Target: sulfur reduction protein DsrE from the Asgard group: MEMERVLIIFRKGPYGHINSLEGIRIAQGLLVLDVEADAVFIDDGVFNLVKDQNPTGIGHHSVMGALEAMHRYDIPIFACKQSMQKRGLTIEDIDPALEVKVISLEELSDLLLQAEATIAL

Starting antibody Fv, with each chain numbered sequentially: VH: QVHLVQSGAEVKKPGASVKVSCKASGYINNSRRLHWVRQAPGQRLEWMGWIIPKYAFARYSQKFQDRVTITRDTSASTAYMELSSLRSEDTAVYYCALSLNRRVRHPFDIWGQGTMVTVSS VL: DIVMTQSPDSLAVSLGERATINCKSSQNLFNIFNGKNKLAWYQQKPGQPPKLLFYWASKRSSGVPDRFSGSGSGTDFTLTISSLQAEDVAVYYCHQSYGRVRTFGGGTKVEIK

In silico complex, binder last:
Amino acid sequence: MEMERVLIIFRKGPYGHINSLEGIRIAQGLLVLDVEADAVFIDDGVFNLVKDQNPTGIGHHSVMGALEAMHRYDIPIFACKQSMQKRGLTIEDIDPALEVKVISLEELSDLLLQAEATIAL
Amino acid sequence: QVHLVQSGAEVKKPGASVKVSCKASGYINNSRRLHWVRQAPGQRLEWMGWIIPKYAFARYSQKFQDRVTITRDTSASTAYMELSSLRSEDTAVYYCALSLNRRVRHPFDIWGQGTMVTVSS
Amino acid sequence: DIVMTQSPDSLAVSLGERATINCKSSQNLFNIFNGKNKLAWYQQKPGQPPKLLFYWASKRSSGVPDRFSGSGSGTDFTLTISSLQAEDVAVYYCHQSYGRVRTFGGGTKVEIK
């Protein structure tokens, strides 16, 4: 039985963690196998999507490059609205190049229910 | 028994916009990508972009990105393709299409009947 | 973008004779992870949308007559009509779904000689 749709859940921020880079590479690998991947950023994971304020910095810059690649491969990128609100973030804080869709808790629940598999990071 | 029914032929002047509709009947998973493809008279098919109707998540070919918008109305099971700043070379038949296979990169087995758009002064 | 090149541009074949259509891609369309060539063939008659004939290079779509066959892998693909019928007069297109951007061949018009 082949898996055709995977949701990758990013819960941790960009600094001091390699989980975001690992998640992005998993998403790219699934696409190579013709498996649909969706990426959703919740909790501290929403910080991965914030515009890089220091382009010469290490760490967050690496995650931004990987996110831009994921976007180029047409992997949908979602961000939890509640997670952003709790952290004082708005769509204006998010890198517009990523074309992130901000979703409600109800939309997040629907996304989780239709996924055939999930990978939480 | 999935069918895609498109709106009727249109005649437009250069500089105008056109909005073509594509209504789905039968069982369709709103998470499937619905594609738009055009064909100028006597020429090859040209892919324009897709939408995932459930999320209103669309992506476009680079050639059309500045002029095309793909949208949907899930309550009416209808997708729309709008092309702005029309030129005579936009004269073509416009198709919506999808694959019943759940994989991301599968060829199209369901096509709308096509909508002729003629751009002339 | 992956460039799809078809040959010939047009082909005149007597009824009952073999028609052979070639398609070449600028990149290898074989996905080594799932073993599939991401190449399809469509038939298009005047005033109609394209009809899917083959996917994965050689897998027959439902309702496609046995006289049609698809073959090839990698960058070189062939559509063959073993015994041309009058209803086979059409333009035939190859299509790649390997890349992000879908691209089509220029078409081969098949006519009765």

All structures and binding changes here were predicted by computation rather than measured.

## Design 1

The predicted interaction between the target and the heavy-chain R33N/R102H variant suffered. In the starting baseline, Arg33 in CDR-H1 formed a salt bridge with target Glu36, and Arg102 in CDR-H3 paired with target Glu4 and Glu116. Losing positive charge opposite these acids may have hurt, but the variant had no reliable pose to show which edit mattered.

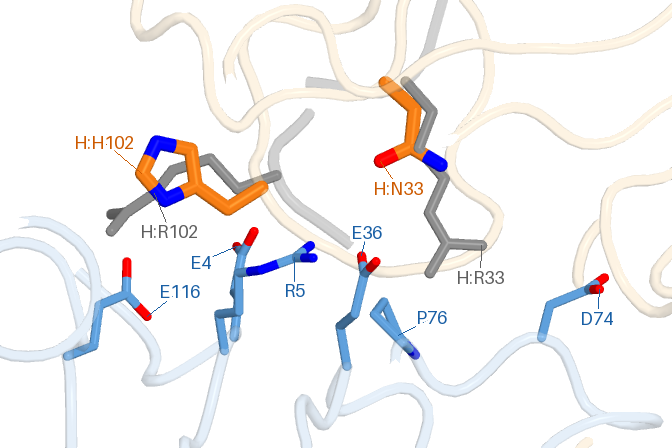
Heavy-chain R33N/R102H near target Glu4, Glu36 and Glu116, with old side chains gray, new ones orange and target residues blue. These views use one predicted model apiece and draw its polar contacts as dashes; only those that persist from model to model count as bonds in the text.

## Design 2

Introducing heavy-chain R102F and light-chain F33L brought a decline in predicted binding. Phenylalanine could not reproduce Arg102's salt bridges, and leucine shrank a CDR-L1 side chain that had rested on target Val32 and Leu33. The model could not place this variant with confidence, so the cause stayed open.

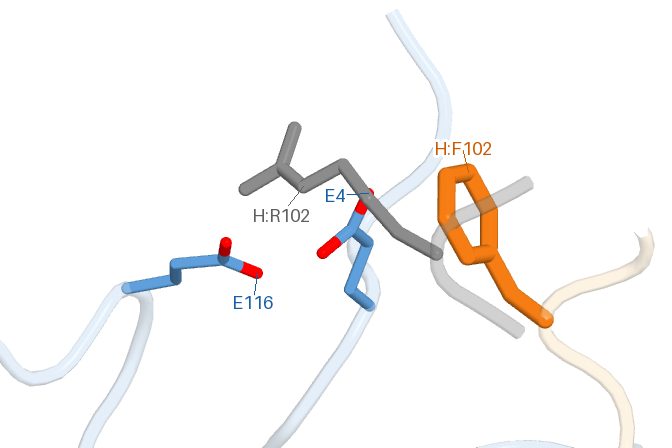
Heavy-chain R102F with target Glu4 and Glu116.

## Design 3

Predicted binding by the heavy-chain R105L variant resembled that of the baseline. Arg105 in CDR-H3 had lain against target Leu31, whereas leucine made no lasting contact. Elsewhere, heavy-chain Tyr55 gained a hydrogen bond to target Asp38, while Arg59 and Arg102 lost their bonds to target His71 and Glu116, respectively. Arg105 seemed dispensable here, but the edit was not kept.

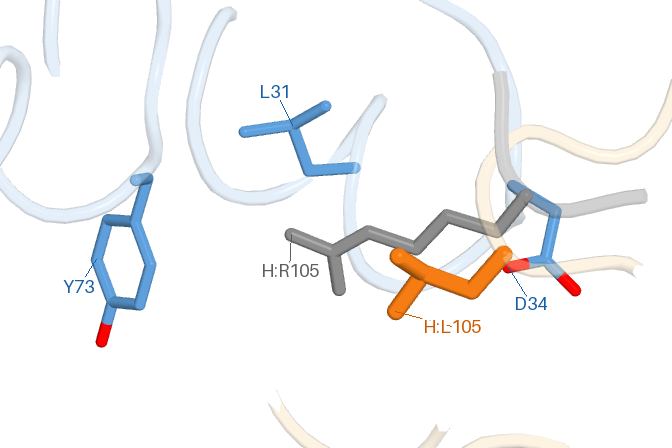
Heavy-chain R105L with target Leu31, Asp34 and Tyr73.

## Design 4

A pair of aspartate edits, heavy-chain S31D and light-chain N34D, weakened predicted binding. The serine had hydrogen-bonded to target Gln114, and the asparagine to target Asp34. Added negative charge could have been repelled, especially by Asp34, though no dependable pose supported that inference.

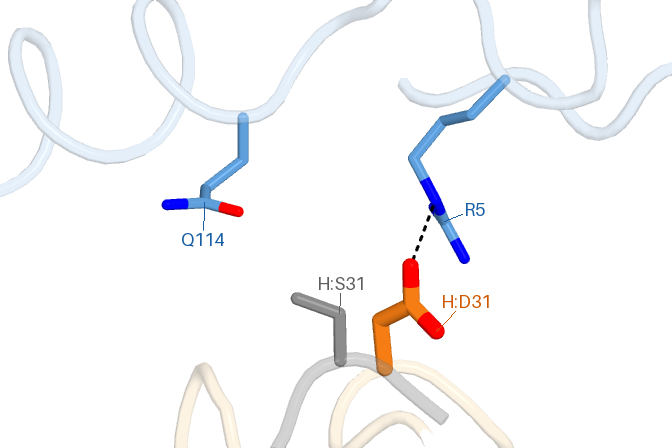
Heavy-chain S31D with target Arg5 and Gln114.

## Design 5

With heavy-chain R103H in place, the target was predicted to be engaged better than by the baseline. Arg103 in CDR-H3 had formed a salt bridge with target Glu2, hydrogen-bonded to the target's Leu33 backbone and leaned on its Asp34. Histidine kept only the Asp34 contact. Heavy-chain Arg105 gained a salt bridge to target Asp74, while Arg102 lost those to target Glu4 and Glu116. These contacts did not clearly explain the gain, though a shorter side chain may have let the loop settle differently. This became the baseline.

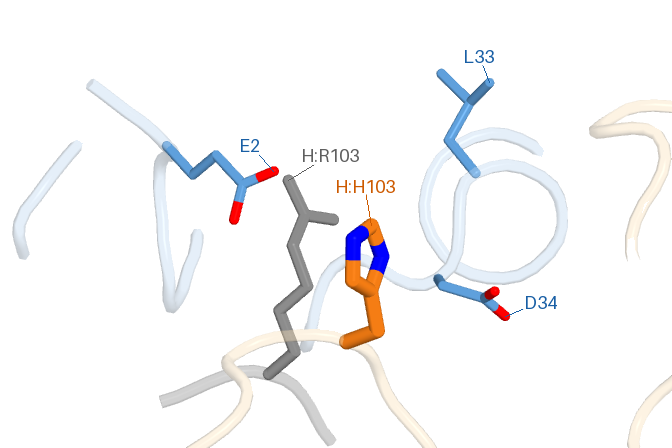
Heavy-chain R103H with target Glu2, Leu33 and Asp34.

## Design 6

The modelled interaction with the variant carrying heavy-chain R32D/I52P/Y55S and light-chain F33W suffered badly, and no credible pose emerged. R32D reversed a charge that had paired with target Glu4. In CDR-H2, Y55S removed a ring lying against target Asp38, Phe78 and Leu111, and proline could have distorted the backbone. F33W added bulk beside target Val32. Any of these might have contributed.

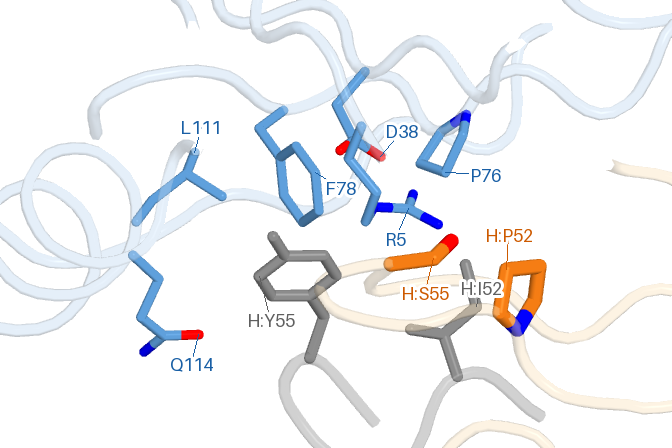
Heavy-chain I52P/Y55S, overlaid on the baseline's pose, with target Arg5, Asp38, Pro76, Phe78 and Leu111.

## Design 7

Introducing heavy-chain Y55H/R102P improved predicted binding. His55 preserved tyrosine's packing against target Asp38, Phe78 and Leu111 and added a hydrogen bond to Asp38, a plausible fit for a polar ring at a partly greasy, partly acidic site. Pro102 only grazed target Glu4 and Asp34, where arginine had contacted Glu2 and Glu4, but it may have stiffened CDR-H3. Heavy-chain Lys54 also gained a salt bridge to target Glu116. Both edits were carried forward, their separate effects unknown.

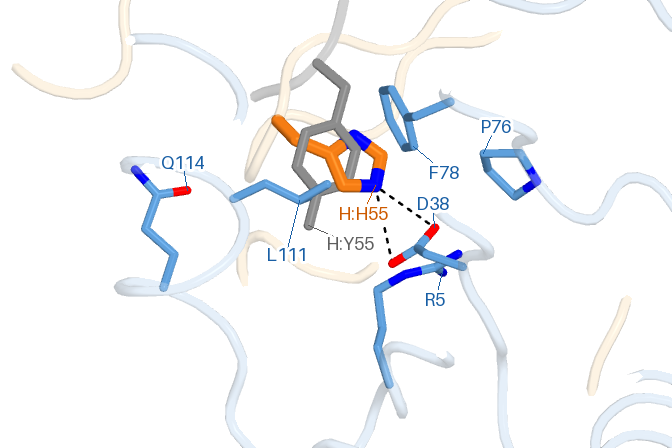
Heavy-chain Y55H with target Asp38, Phe78 and Leu111.

## Design 8

Predicted binding by the heavy-chain H103G/V104N variant surpassed that of the baseline. Glycine largely gave up histidine's contact with target Asp34. Val104 had sat against target Asp34 and Glu36, bonding to Asp34 through its own backbone, whereas Asn104 hydrogen-bonded to the backbone of target Tyr73. Glycine's flexibility may have helped the polar amide reach this new partner. The pair entered the baseline.

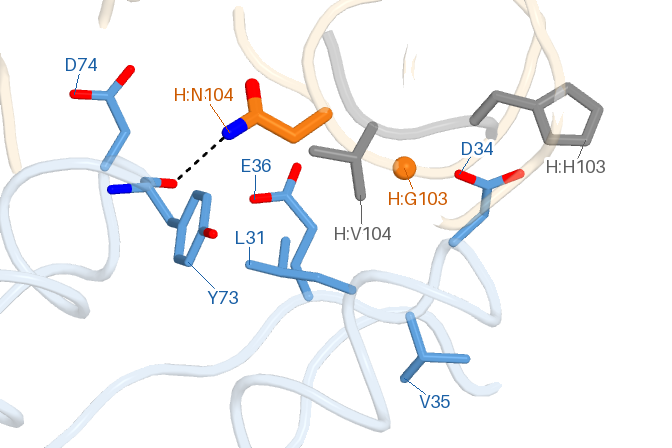
Heavy-chain H103G/V104N with target Asp34, Glu36 and Tyr73.

## Design 9

Heavy-chain R32K/K54L together with light-chain F33L strengthened predicted binding. Lys32 preserved the salt bridge to target Glu4. Leu54 surrendered lysine's bonds to target Glu116 and the Gln114 backbone, only brushing target Arg5 and Gln114. Light-chain Leu33 touched target Val32 more lightly than phenylalanine had, and heavy-chain Asn104 lost its bond to target Tyr73. The thinner contacts did not account for the improvement. All three edits were kept.

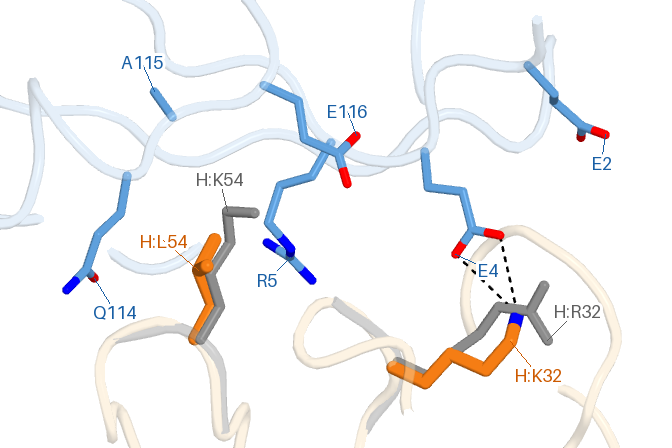
Heavy-chain R32K/K54L with target Glu4, Arg5, Gln114 and Glu116.

## Design 10

With heavy-chain N29S/S99Q/R105L and light-chain N31D in place, modelled engagement of the target was better than the baseline's. Ser29 retained asparagine's hydrogen bond to target Glu4, and position 99 had no stable contact before or after. Leu105 traded arginine's bonds to target Asp74 and the Arg72 backbone for hydrophobic packing on target Leu31. Light-chain Asp31 packed against and hydrogen-bonded to target Tyr73, where asparagine had made no steady contact.

Heavy-chain Lys32 lost its salt bridge to target Glu4, while Ile52 gained packing on target Pro76, and Arg59 on target His71 and Glu99. Since R105L alone had made little difference in design 3, the gain may have depended on the other edits or the remodelled loop. This became the baseline.

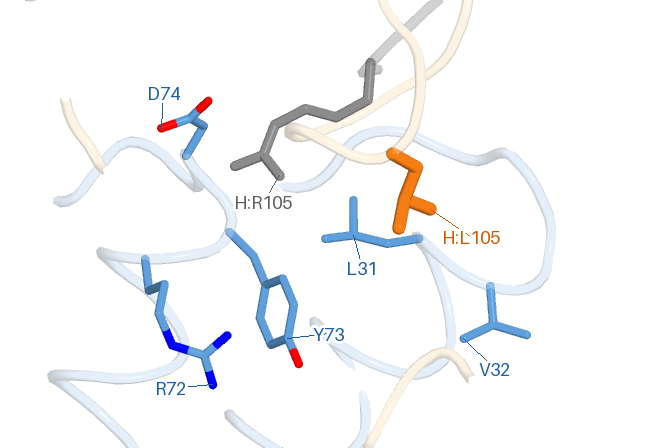
Heavy-chain R105L with target Leu31, Arg72 and Asp74.

## Design 11

The predicted interaction with the variant carrying heavy-chain Y27W/H55F/A56P and light-chain D31Y suffered severely, leaving no trustworthy pose. Phenylalanine could not supply His55's hydrogen bond to target Asp38, and light-chain Tyr31 put a bulky ring where aspartate had bonded to target Tyr73. Heavy-chain Tyr27 had lacked stable contacts and Ala56 had only skimmed target Lys101, although proline might have strained CDR-H2. No single edit could be blamed.

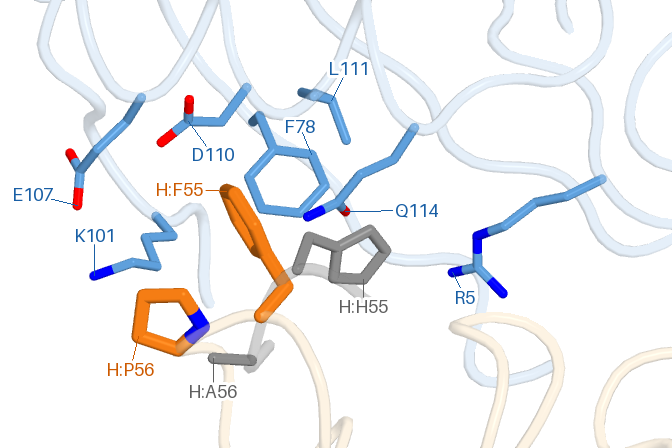
Heavy-chain H55F/A56P with target Phe78, Lys101 and Leu111.

## Design 12

Introducing heavy-chain P102N and light-chain D31P lowered predicted binding. Pro102 had by now nestled against target Leu31, Asp34, Val35 and Glu36, whereas asparagine contacted only Asp34, hydrogen-bonding to its backbone. Light-chain Pro31 still touched target Tyr73 but lost the hydrogen bond. Heavy-chain Asn101 and Asn104 also lost their bonds to target Asp34 and the Arg72 backbone, respectively, suggesting a less well-seated CDR-H3. The baseline stood.

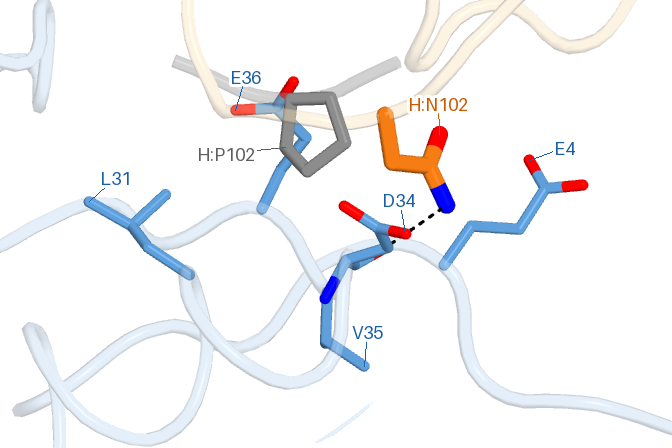
Heavy-chain P102N with target Leu31, Asp34, Val35 and Glu36.

## Design 13

Predicted binding by the heavy-chain R33Y/I52W variant trailed far behind the baseline. Despite lying near the like charge of target Arg5, Arg33 had paired with target Glu36 and bonded to the target's Asp74 backbone. Ile52 had fitted against target Arg5 and Pro76. Large aromatic rings may have crowded this area as well as removing the salt bridge, but the pose was too uncertain to tell.

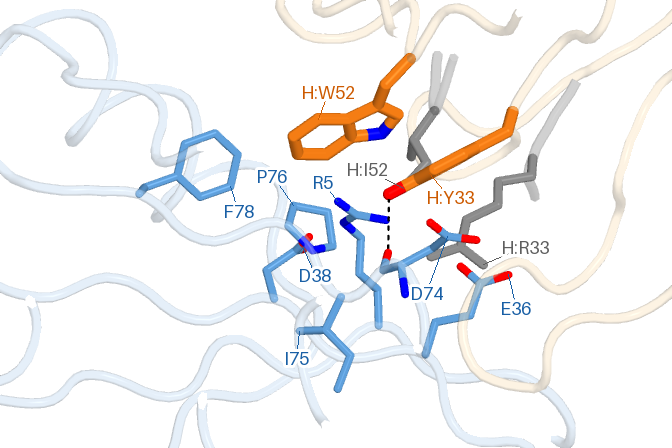
Heavy-chain R33Y/I52W with target Arg5, Glu36, Asp74 and Pro76.

## Design 14

The heavy-chain edits L54R/G103T/N104Q weakened predicted binding. Arg54 kept leucine's contact with target Gln114, added a hydrogen bond to its backbone and reached target Glu116. Gly103 had bonded through its backbone to target Glu36, while threonine hydrogen-bonded to target Asp34 and packed on target Leu31, Asp34, Val35 and Glu36. Gln104 left asparagine's partners, target Arg72 and Tyr73, to bond with Asp34 and the Leu31 backbone.

Meanwhile, heavy-chain Pro102 lost contact with target Leu31 and Asp34, and Asn101 lost its bond to Asp34. The larger side chains may have displaced their neighbours from a better arrangement. The edits were dropped.

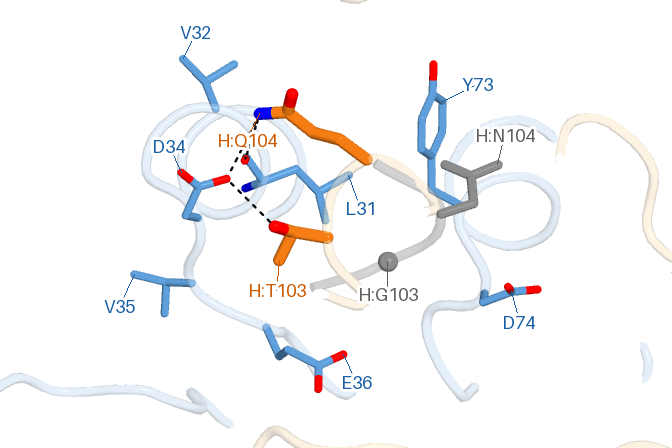
Heavy-chain G103T/N104Q with target Leu31, Asp34, Glu36 and Tyr73.

## The final baseline

Design 10 was the best overall, with a confidently modelled interface and far better predicted binding than the start. It carried heavy-chain N29S/R32K/K54L/Y55H/S99Q/R102P/R103G/V104N/R105L and light-chain N31D/F33L.

Final sequence: VH: QVHLVQSGAEVKKPGASVKVSCKASGYISNSKRLHWVRQAPGQRLEWMGWIIPLHAFARYSQKFQDRVTITRDTSASTAYMELSSLRSEDTAVYYCALQLNPGNLHPFDIWGQGTMVTVSS VL: DIVMTQSPDSLAVSLGERATINCKSSQNLFDILNGKNKLAWYQQKPGQPPKLLFYWASKRSSGVPDRFSGSGSGTDFTLTISSLQAEDVAVYYCHQSYGRVRTFGGGTKVEIK

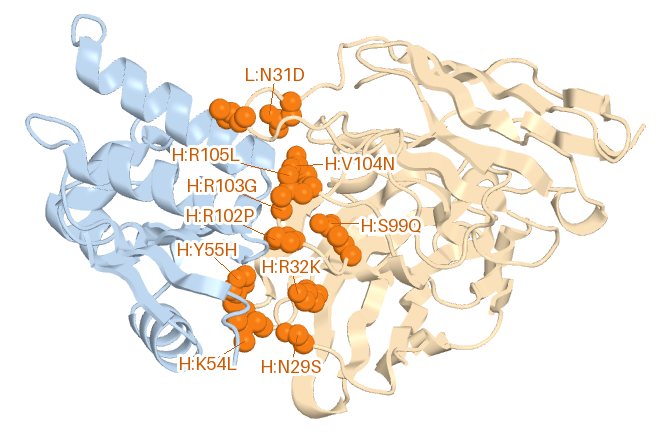
The final complex, with the target pale blue, the binder pale orange and side chains that differ from the start as orange spheres.

## What the predictions favored

The predictions favored positive charge at particular sites: heavy-chain Arg33 against target Glu36, and heavy-chain Arg59 with light-chain Arg100 and Arg102 against target Asp74 and Glu99. Of these, only Arg33 was edited, always alongside another change and always with a predicted loss.

In CDR-H2, heavy-chain Trp50 lay against target Asp74, while Ile52, His55 and Phe57 together covered the target's Pro76, Phe78 and Leu111. Position 55 appeared to suit a ring that could also hydrogen-bond to target Asp38.

In CDR-H3, compact, neutral residues were favored over the original arginines. Heavy-chain Pro102 and Leu105 met target Leu31, Asn101 and Gly103 bonded to target Asp34 and Glu36, and Asn104 reached the target's Arg72 backbone. Beside them, target Tyr73 suited a small hydrogen-bond acceptor at light-chain position 31 and leucine at 33.

The changes to avoid, all inferred from combined edits, were loss of heavy-chain Arg33 or Pro102, proline or added bulk in CDR-H2, enlargement of heavy-chain positions 103 and 104, and new acids facing target Glu4 or Asp34. Extra salt bridges and hydrogen bonds alone did not ensure better predicted binding.